Client: The target is the bacterial plasmid maintenance system killer protein, with this sequence: MIENFKDRRLKRLYERADRSKIQADLVDKVERILARLEQALVIEDMDLPGYRLHSLKGDLKGFWSVSISGNWRVIFRFENGKARDVEMIDYH

My starting nanobody is: QVQLVESGGGLVQPGGSLRLSCAASGFLLLVFTIYWVRQPPGKGLEWVSGIFVFTGDTIYADSVEGRFTIIRDNDKKMVYLQMTSLKTEDTAVYYCAKGRRLTPNGPLSYEGQGTQVTVSS

Folding the sequences together gives this model.
């Protein structure tokens, strides 16, 4: 289950169905990632083909990453079936 | 604002068919489970069916399995309950409700006005 968002674009999408703050070519994949993340019980539930699930290091230690498209990622903390601090970033 | 609006109820004879609609707005329907619950005359809420909109996975109460089909259309932001082989005991106000997980006997709650289904000769 998703507990909170760090990213206001994702929060608006989730809470209000407001697609307007996310690039049109990304938003369908973002919605699918959020749907999977909402239902995830364990982190391995996010290990799907093309998601490139992995844990992050350094300043983002404690976060997991899944791919949207190109350099874009959804990152999140995941513990006890709950996702927190959900954000989309341009990975460069 | 979260809104779920039920429609499509009516008067139908036993053995008949009816399709209920649940129009969703103000939230990301794809990430949630939608339930149908019903309230028979003089009774409490009864869980009917649920669907996880993203996968299309469904569950049904034993009393309606094989007769009712819950259907999603995320593009139109709609969930339907296709009812067939209706019985007098299916008479109730029907509500749709948003839930987090797809579980048997899901949440017995609602926010809409509901839609009346009456099955009578």
């Amino acid at each position: 289950m998703i507990e909170n968002f760090k990213d206001r674009r994702l929060k608006r999408l989730y809470e209000r169905a407001d697609r307007s703050k996310i690039q049109a070519d990304l938003v369908d994949k973002v919605e699918r990632i959020l749907a999977r993340l909402e239902q995830a019980l364990v982190i391995e539930d996010m290990d799907l083909p093309g998601y490139r699930l992995h844990s992050l290091k350094g300043d983002l230690k404690g976060f997991w990453s899944v791919s949207i498209s190109g350099n874009w990622r959804v990152i999140f903390r995941f513990e006890n079936g709950k996702a927190r601090d959900v954000e989309m970033i341009d990975y460069h | 604002q979260v809104q779920l609006v039920e429609s499509g109820g009516g008067l139908v004879q036993p053995g008949g068919s009816l399709r209920l609609s649940c129009a969703a707005s103000g939230f990301l329907l794809l990430v949630f489970t939608i339930y149908w619950v019903r309230q028979p005359p003089g009774k409490g809420l009864e869980w009917v069916s649920g669907i996880f909109v993203f996968t299309g996975d469904t569950i049904y109460a034993d009393s309606v399995e094989g007769r009712f089909t819950i259907i999603r259309d995320n593009d139109k932001k709609m969930v339907y309950l296709q009812m067939t082989s209706l019985k007098t005991e299916d008479t109730a106000v029907y509500y749709c409700a948003k839930g987090r997980r797809l579980t048997p006997n899901g949440p017995l709650s609602y926010e809409g006005q509901g839609t009346q289904v009456t099955v009578s000769s």

Consultant: The structures and binding changes I describe are all computed predictions, not measurements.

Client: Suppose I introduce R100N/R101T into the nanobody. What happens to binding?

Consultant: Predicted binding drops sharply. The binder's R100 forms a salt bridge with target E38, rests on M1, and hydrogen-bonds to Y14, the backbone of I2 and, through its own backbone, Q39. Its neighbor R101 lies against target M1 and L41. The variant has no reliable placement, probably because short, neutral side chains cannot replace the arginines' reach and charge.

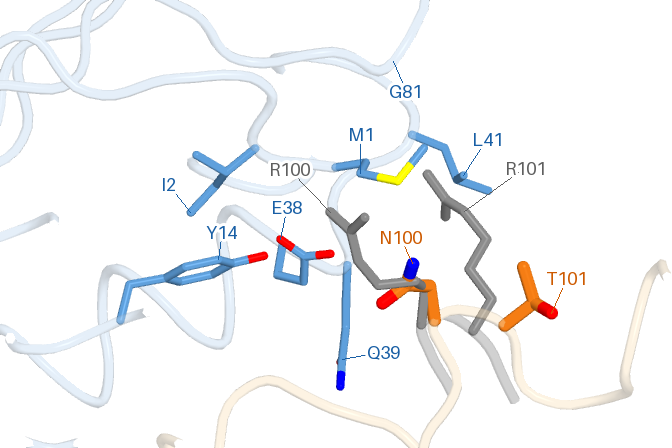
R100N/R101T, with old side chains in gray, new ones in orange, and target residues including M1, Y14, E38 and L41 in blue. The close-ups each come from a single predicted structure, whose polar contacts are dashed; only those that persist from model to model count as bonds in the text.

Client: How does the T33N variant bind compared with the parent sequence?

Consultant: It is predicted to bind far more weakly. The binder's T33 only grazes target Q39, yet asparagine leaves the complex uncertain. So marginal a contact doesn't explain the loss.

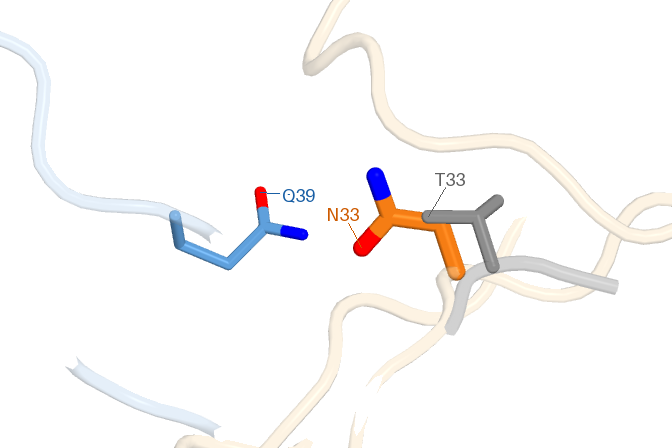
T33N beside target Q39.

Client: Is L30N/F54Y an improvement over the parent sequence?

Consultant: No, it's a predicted step backward. The binder's L30 rests on target E31, and F54 on R32 and A35 of the same target helix. The variant's contacts are unclear. Both mutations add polarity, which may suit the hydrocarbon parts of that surface less well, but their effects can't be separated.

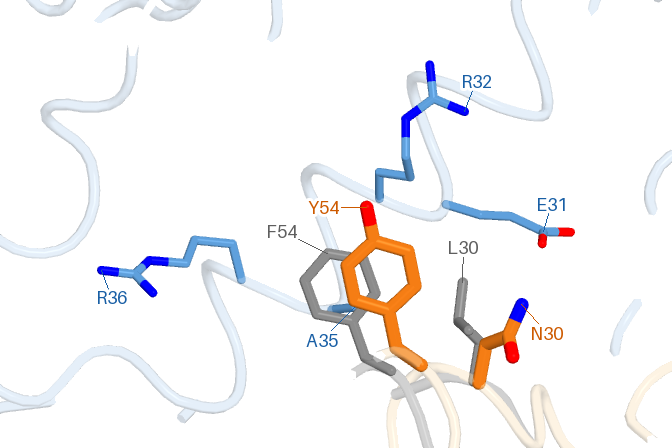
L30N/F54Y with target E31, R32, A35 and R36.

Client: What happens to binding if I introduce G26K?

Consultant: Binding is expected to decrease. Glycine and lysine alike only brush target E15 and R16, so the contacts offer no explanation. The loop may need glycine's backbone freedom.

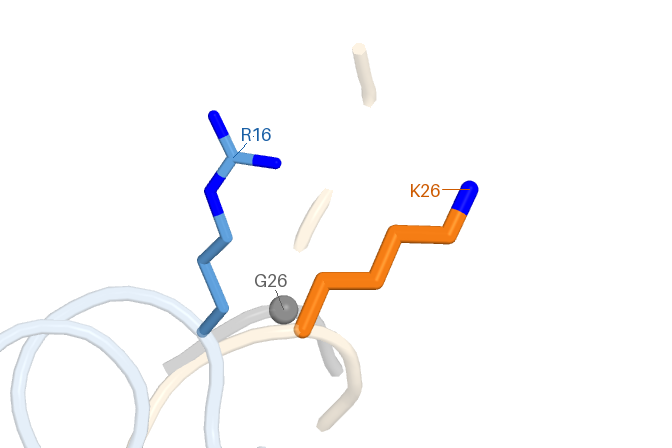
G26K near target R16.

Client: Describe how G26N/F27S binds relative to the parent sequence.

Consultant: Its modelled binding is much weaker. The binder's G26 and F27 skim the target stretch from Y14 to A17, and no convincing arrangement emerges once both are replaced. They may matter by shaping their own loop.

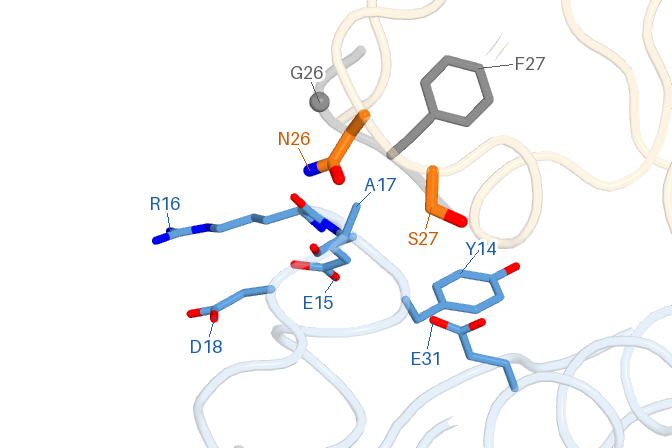
G26N/F27S laid onto the parent's pose, with target Y14 through D18 and E31.

Client: Does F27Y/L28I improve on the parent sequence?

Consultant: No, the prediction is a large step backward. The binder's L28 nestles against target L13, Y14 and E31, with a backbone-to-backbone hydrogen bond to Y14. The variant can't be placed with confidence. Isoleucine branches closer to the backbone and might disturb that fit, though the added hydroxyl at 27 could also be responsible.

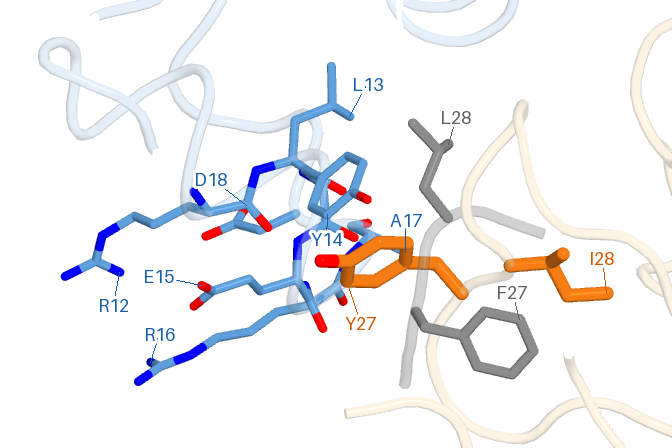
F27Y/L28I laid onto the parent's pose, with target R12 through D18.

Client: Say I introduce F54L/R101S. What happens to binding?

Consultant: Computed binding decreases. The mutations remove the ring lying on target R32 and A35 and the long side chain reaching target M1 and L41. Lost packing at either site is plausible, but the new contacts are uncertain.

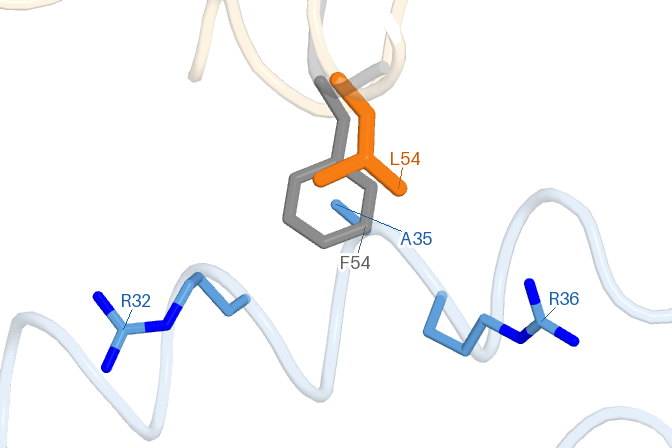
F54L with target R32, A35 and R36.

Client: How does V31A compare with the parent sequence?

Consultant: It is predicted to bind more tightly, and it becomes the parent sequence. Valine presses on target Y14, L34 and A35, whereas alanine sits against A35 and E38 and hydrogen-bonds through its backbone to Q39. The binder's L28 trades target L13 for L34, and its L30 picks up target R32. The smaller side chain seems to let the loop settle better against the helix.

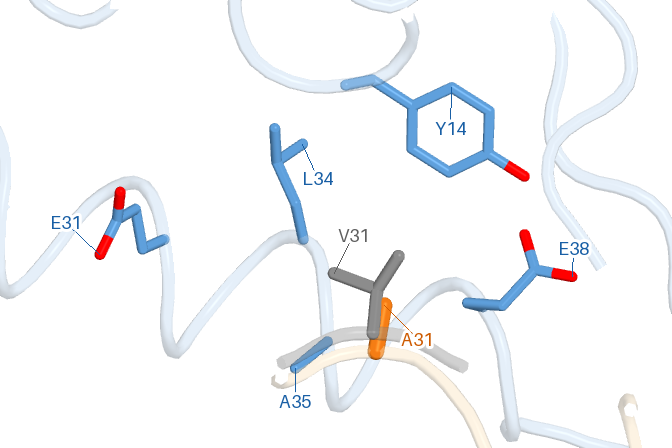
V31A with target Y14, E31, L34, A35 and E38.

Client: Is F54G/G106A an improvement over this new parent sequence?

Consultant: Yes, a predicted improvement, and both mutations carry forward. In the parent, F54 covers target R32, A35 and R36; glycine hardly reaches A35. Binder position 106 has no lasting target contact either way, while the binder's A31 gains packing on target Y14. Removing the ring may ease the fit elsewhere, although neither mutation can take the credit alone.

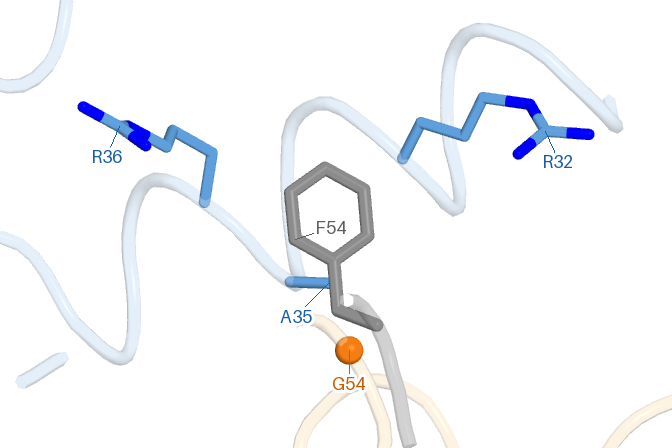
F54G with target R32, A35 and R36.

Client: What does introducing F27V/G54D do to binding?

Consultant: Predicted binding falls steeply, with no dependable picture of the complex. Both original residues touch the target only lightly. Valine may support the loop less well than F27, or aspartate may be costly to hold near target A35, despite the nearby arginines.

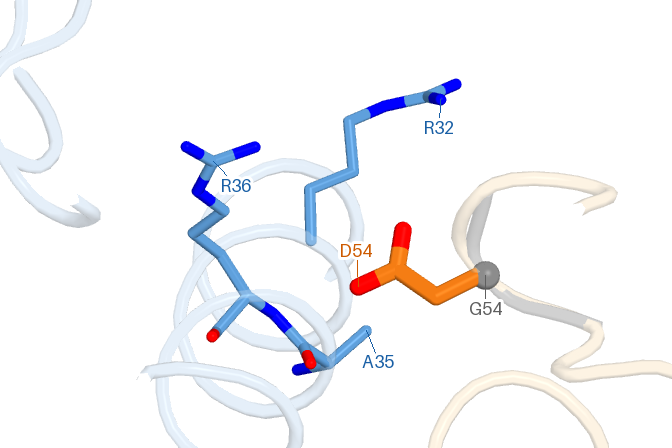
G54D laid onto the parent's pose, with target R32, A35 and R36.

Client: Describe how L30I/T33P binds compared with the parent sequence.

Consultant: Its modelled binding is tighter, so it becomes the parent sequence. Where L30 rests only on target E31, isoleucine spans E31, R32 and A35. Proline just reaches target Q39, whereas T33 has no steady contact in the parent. The binder's A31 regains its backbone hydrogen bond to Q39, absent in the parent, and its F32 adds packing on target E38. In exchange, A31 leaves target Y14, and binder R100 loses its hydrogen bonds to target I2 and Y14. Broader helix coverage, a stiffer loop or both may outweigh those losses.

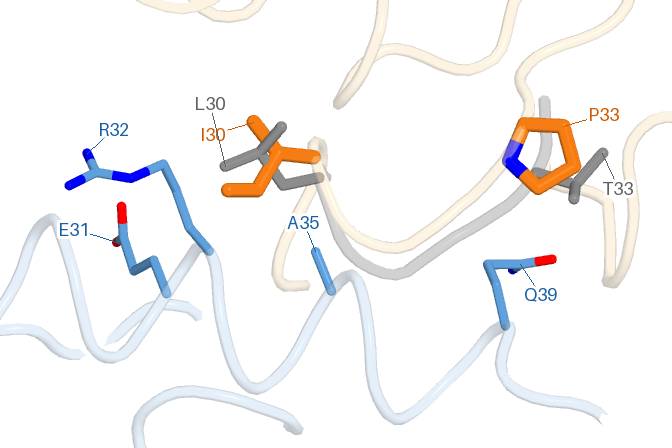
L30I/T33P with target E31, R32, A35 and Q39.

Client: Is I30L/A31V better than that parent sequence?

Consultant: No, it's a major predicted setback. The binder's I30 and A31 both lie on target A35, and restoring the starting residues leaves no trustworthy placement. Valine may crowd the helix, consistent with the earlier gain from V31A, and leucine may cover less of it.

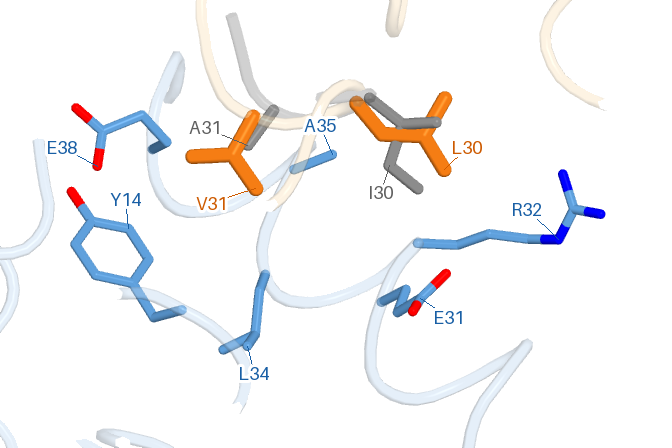
I30L/A31V with target residues including Y14, E31, R32 and A35.

Client: If I introduce L28F/F52G, what happens to binding?

Consultant: It is expected to decrease greatly. The binder's L28 fits against target Y14 and E31, while its F52 leans on target Q39. The variant's arrangement is unresolved. A ring could be too bulky at 28, and glycine at 52 leaves no side chain to pack.

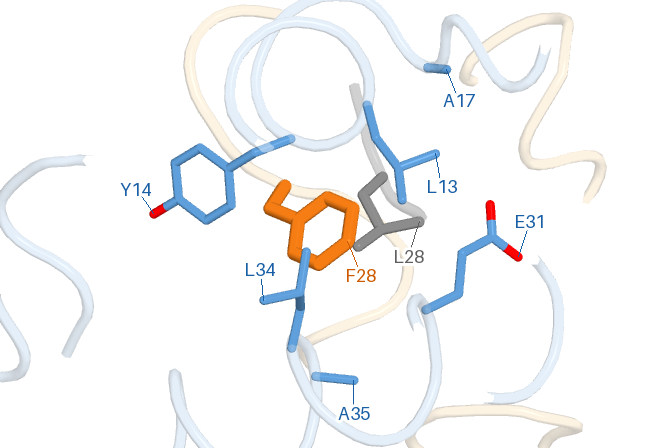
L28F with target residues including L13, Y14, E31 and L34.

Client: How does L28N/A31Y bind next to the parent sequence?

Consultant: Far more weakly, by prediction, and without a clear binding position. Asparagine puts a polar group where leucine meets target Y14 and E31, and tyrosine puts a large ring where a methyl meets target A35. Either could spoil the fit.

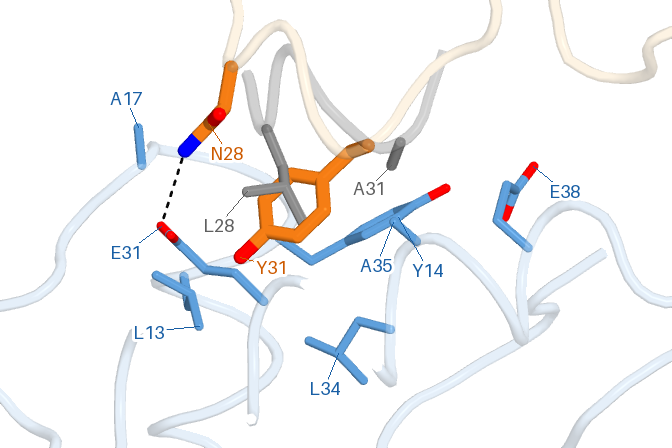
L28N/A31Y with target residues including Y14, E31, A35 and E38.

Client: Is F27D an improvement?

Consultant: No, it's a large predicted step backward. The binder's F27 merely skirts target Y14 through A17, yet this mutation alone leaves the complex ill-defined. Direct contacts don't account for that. The ring may brace the loop carrying L28, and aspartate might also be repelled by target E15.

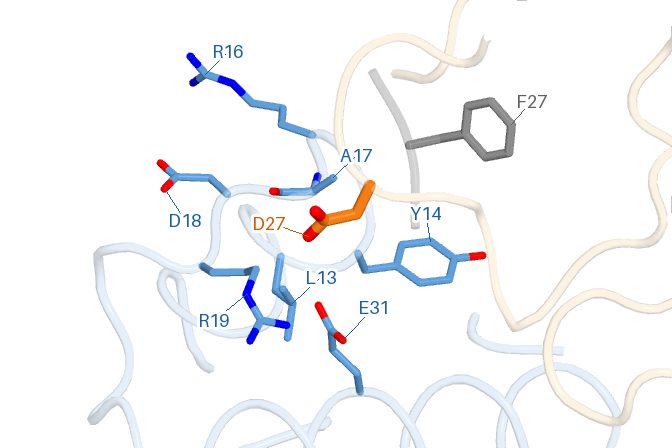
F27D laid onto the parent's pose, with target residues including Y14, R16, A17 and D18.

Client: Suppose I introduce A31L. How does binding change?

Consultant: Computed binding drops heavily. Alanine tucks against target A35 with its backbone bonded to Q39, while leucine yields no credible fit. Together with the valine and tyrosine variants, this suggests very little room at binder position 31.

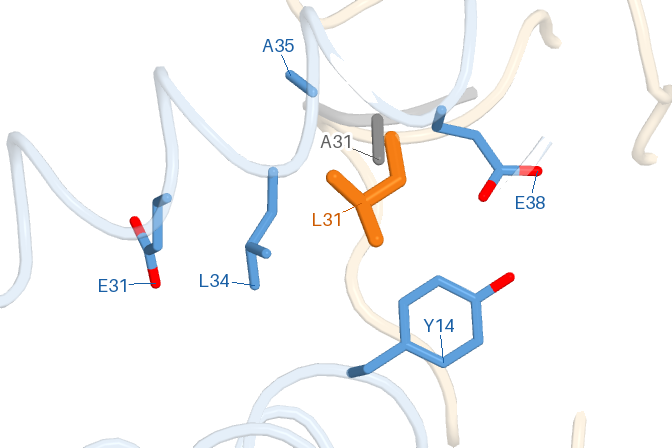
A31L with target Y14, E31, L34, A35 and E38.

Client: Describe how R100G/R101K binds compared with the parent sequence.

Consultant: It is predicted to bind more weakly. Glycine keeps the backbone hydrogen bond to target Q39, and lysine keeps the bond that R101 now makes to the Q39 backbone. What disappears is the packing on target M1 and L41, which suggests the arginines contribute contact surface as well as hydrogen bonds.

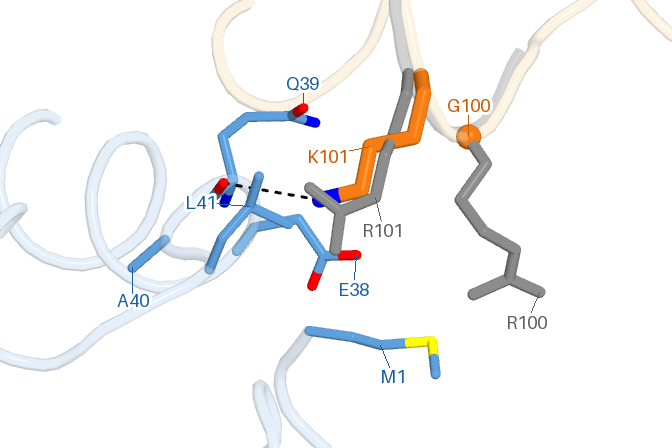
R100G/R101K with target M1 and E38 through L41.

Client: Does F27N/F52Q improve on the parent sequence?

Consultant: No, it's predicted to be much worse. Polar amides replace the ring near target Y14 through A17 and the ring on target Q39, and the new contacts can't be assigned. The loss could reflect poorer loop support, poorer packing or both.

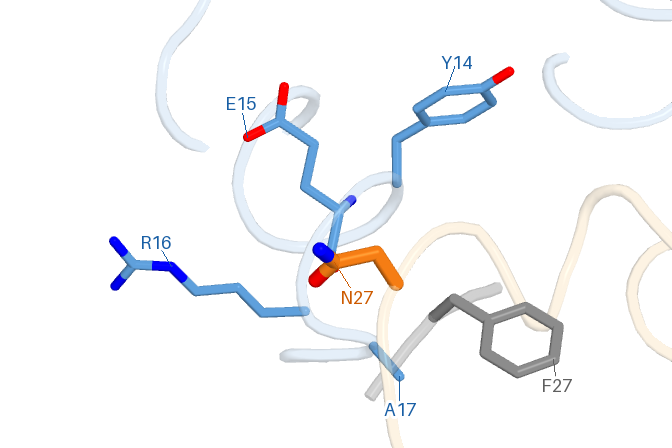
F27N with target Y14, E15, R16 and A17.

Client: What happens to binding with F52L/R100Y?

Consultant: Modelled binding declines sharply, and the variant has no well-defined position. Leucine lacks the flat face that F52 offers target Q39, and a rigid tyrosine may not follow arginine's path to target M1. Which matters more is unclear.

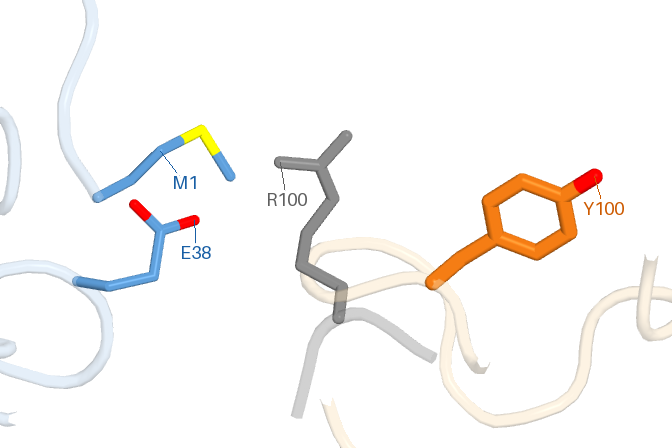
R100Y with target M1 and E38.

Client: Which design comes out best overall?

Consultant: The one carrying L30I/A31/T33P/F54G/G106A, with that alanine coming from V31A. It is predicted to bind far better than the starting nanobody, and its interface is modelled with confidence. Its sequence is: QVQLVESGGGLVQPGGSLRLSCAASGFLLIAFPIYWVRQPPGKGLEWVSGIFVGTGDTIYADSVEGRFTIIRDNDKKMVYLQMTSLKTEDTAVYYCAKGRRLTPNAPLSYEGQGTQVTVSS

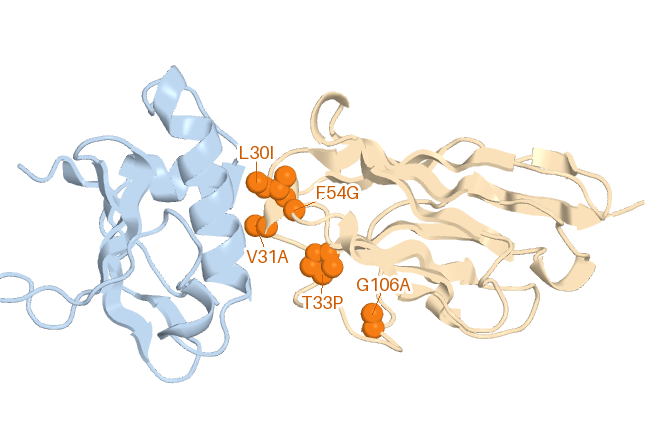
The whole final complex, with the target in pale blue, the binder in pale orange and side chains that differ from the start as orange spheres.

Client: What does this target want from a binder?

Consultant: The predictions favor a compact hydrophobic loop fitted against target Y14 and the helix from E31 to Q39. Leucine at binder position 28 meets target Y14 and E31 and bonds to the Y14 backbone. Isoleucine at 30 spreads over target E31, R32 and A35, a small alanine at 31 sits on A35, and phenylalanine at 32 meets Y14 and E38. The preference for alanine is the clearest, since single mutations support it.

They also favor keeping the binder's F52 against target Q39, and its long arginines at 100 and 101, which hydrogen-bond with Q39 and cover target M1 and L41. The binder's G26 and F27 appear worth keeping despite their light contact. Proline at 33, glycine at 54 and alanine at 106 are favored, though, like isoleucine at 30, only as parts of paired mutations.

The predictions argue against bulk at 31, lysine at 26, aspartate at 27 and asparagine at 33. Every variant replacing the binder's L28, F52, R100 or R101 also fares worse, though each carries a second mutation that may share the blame.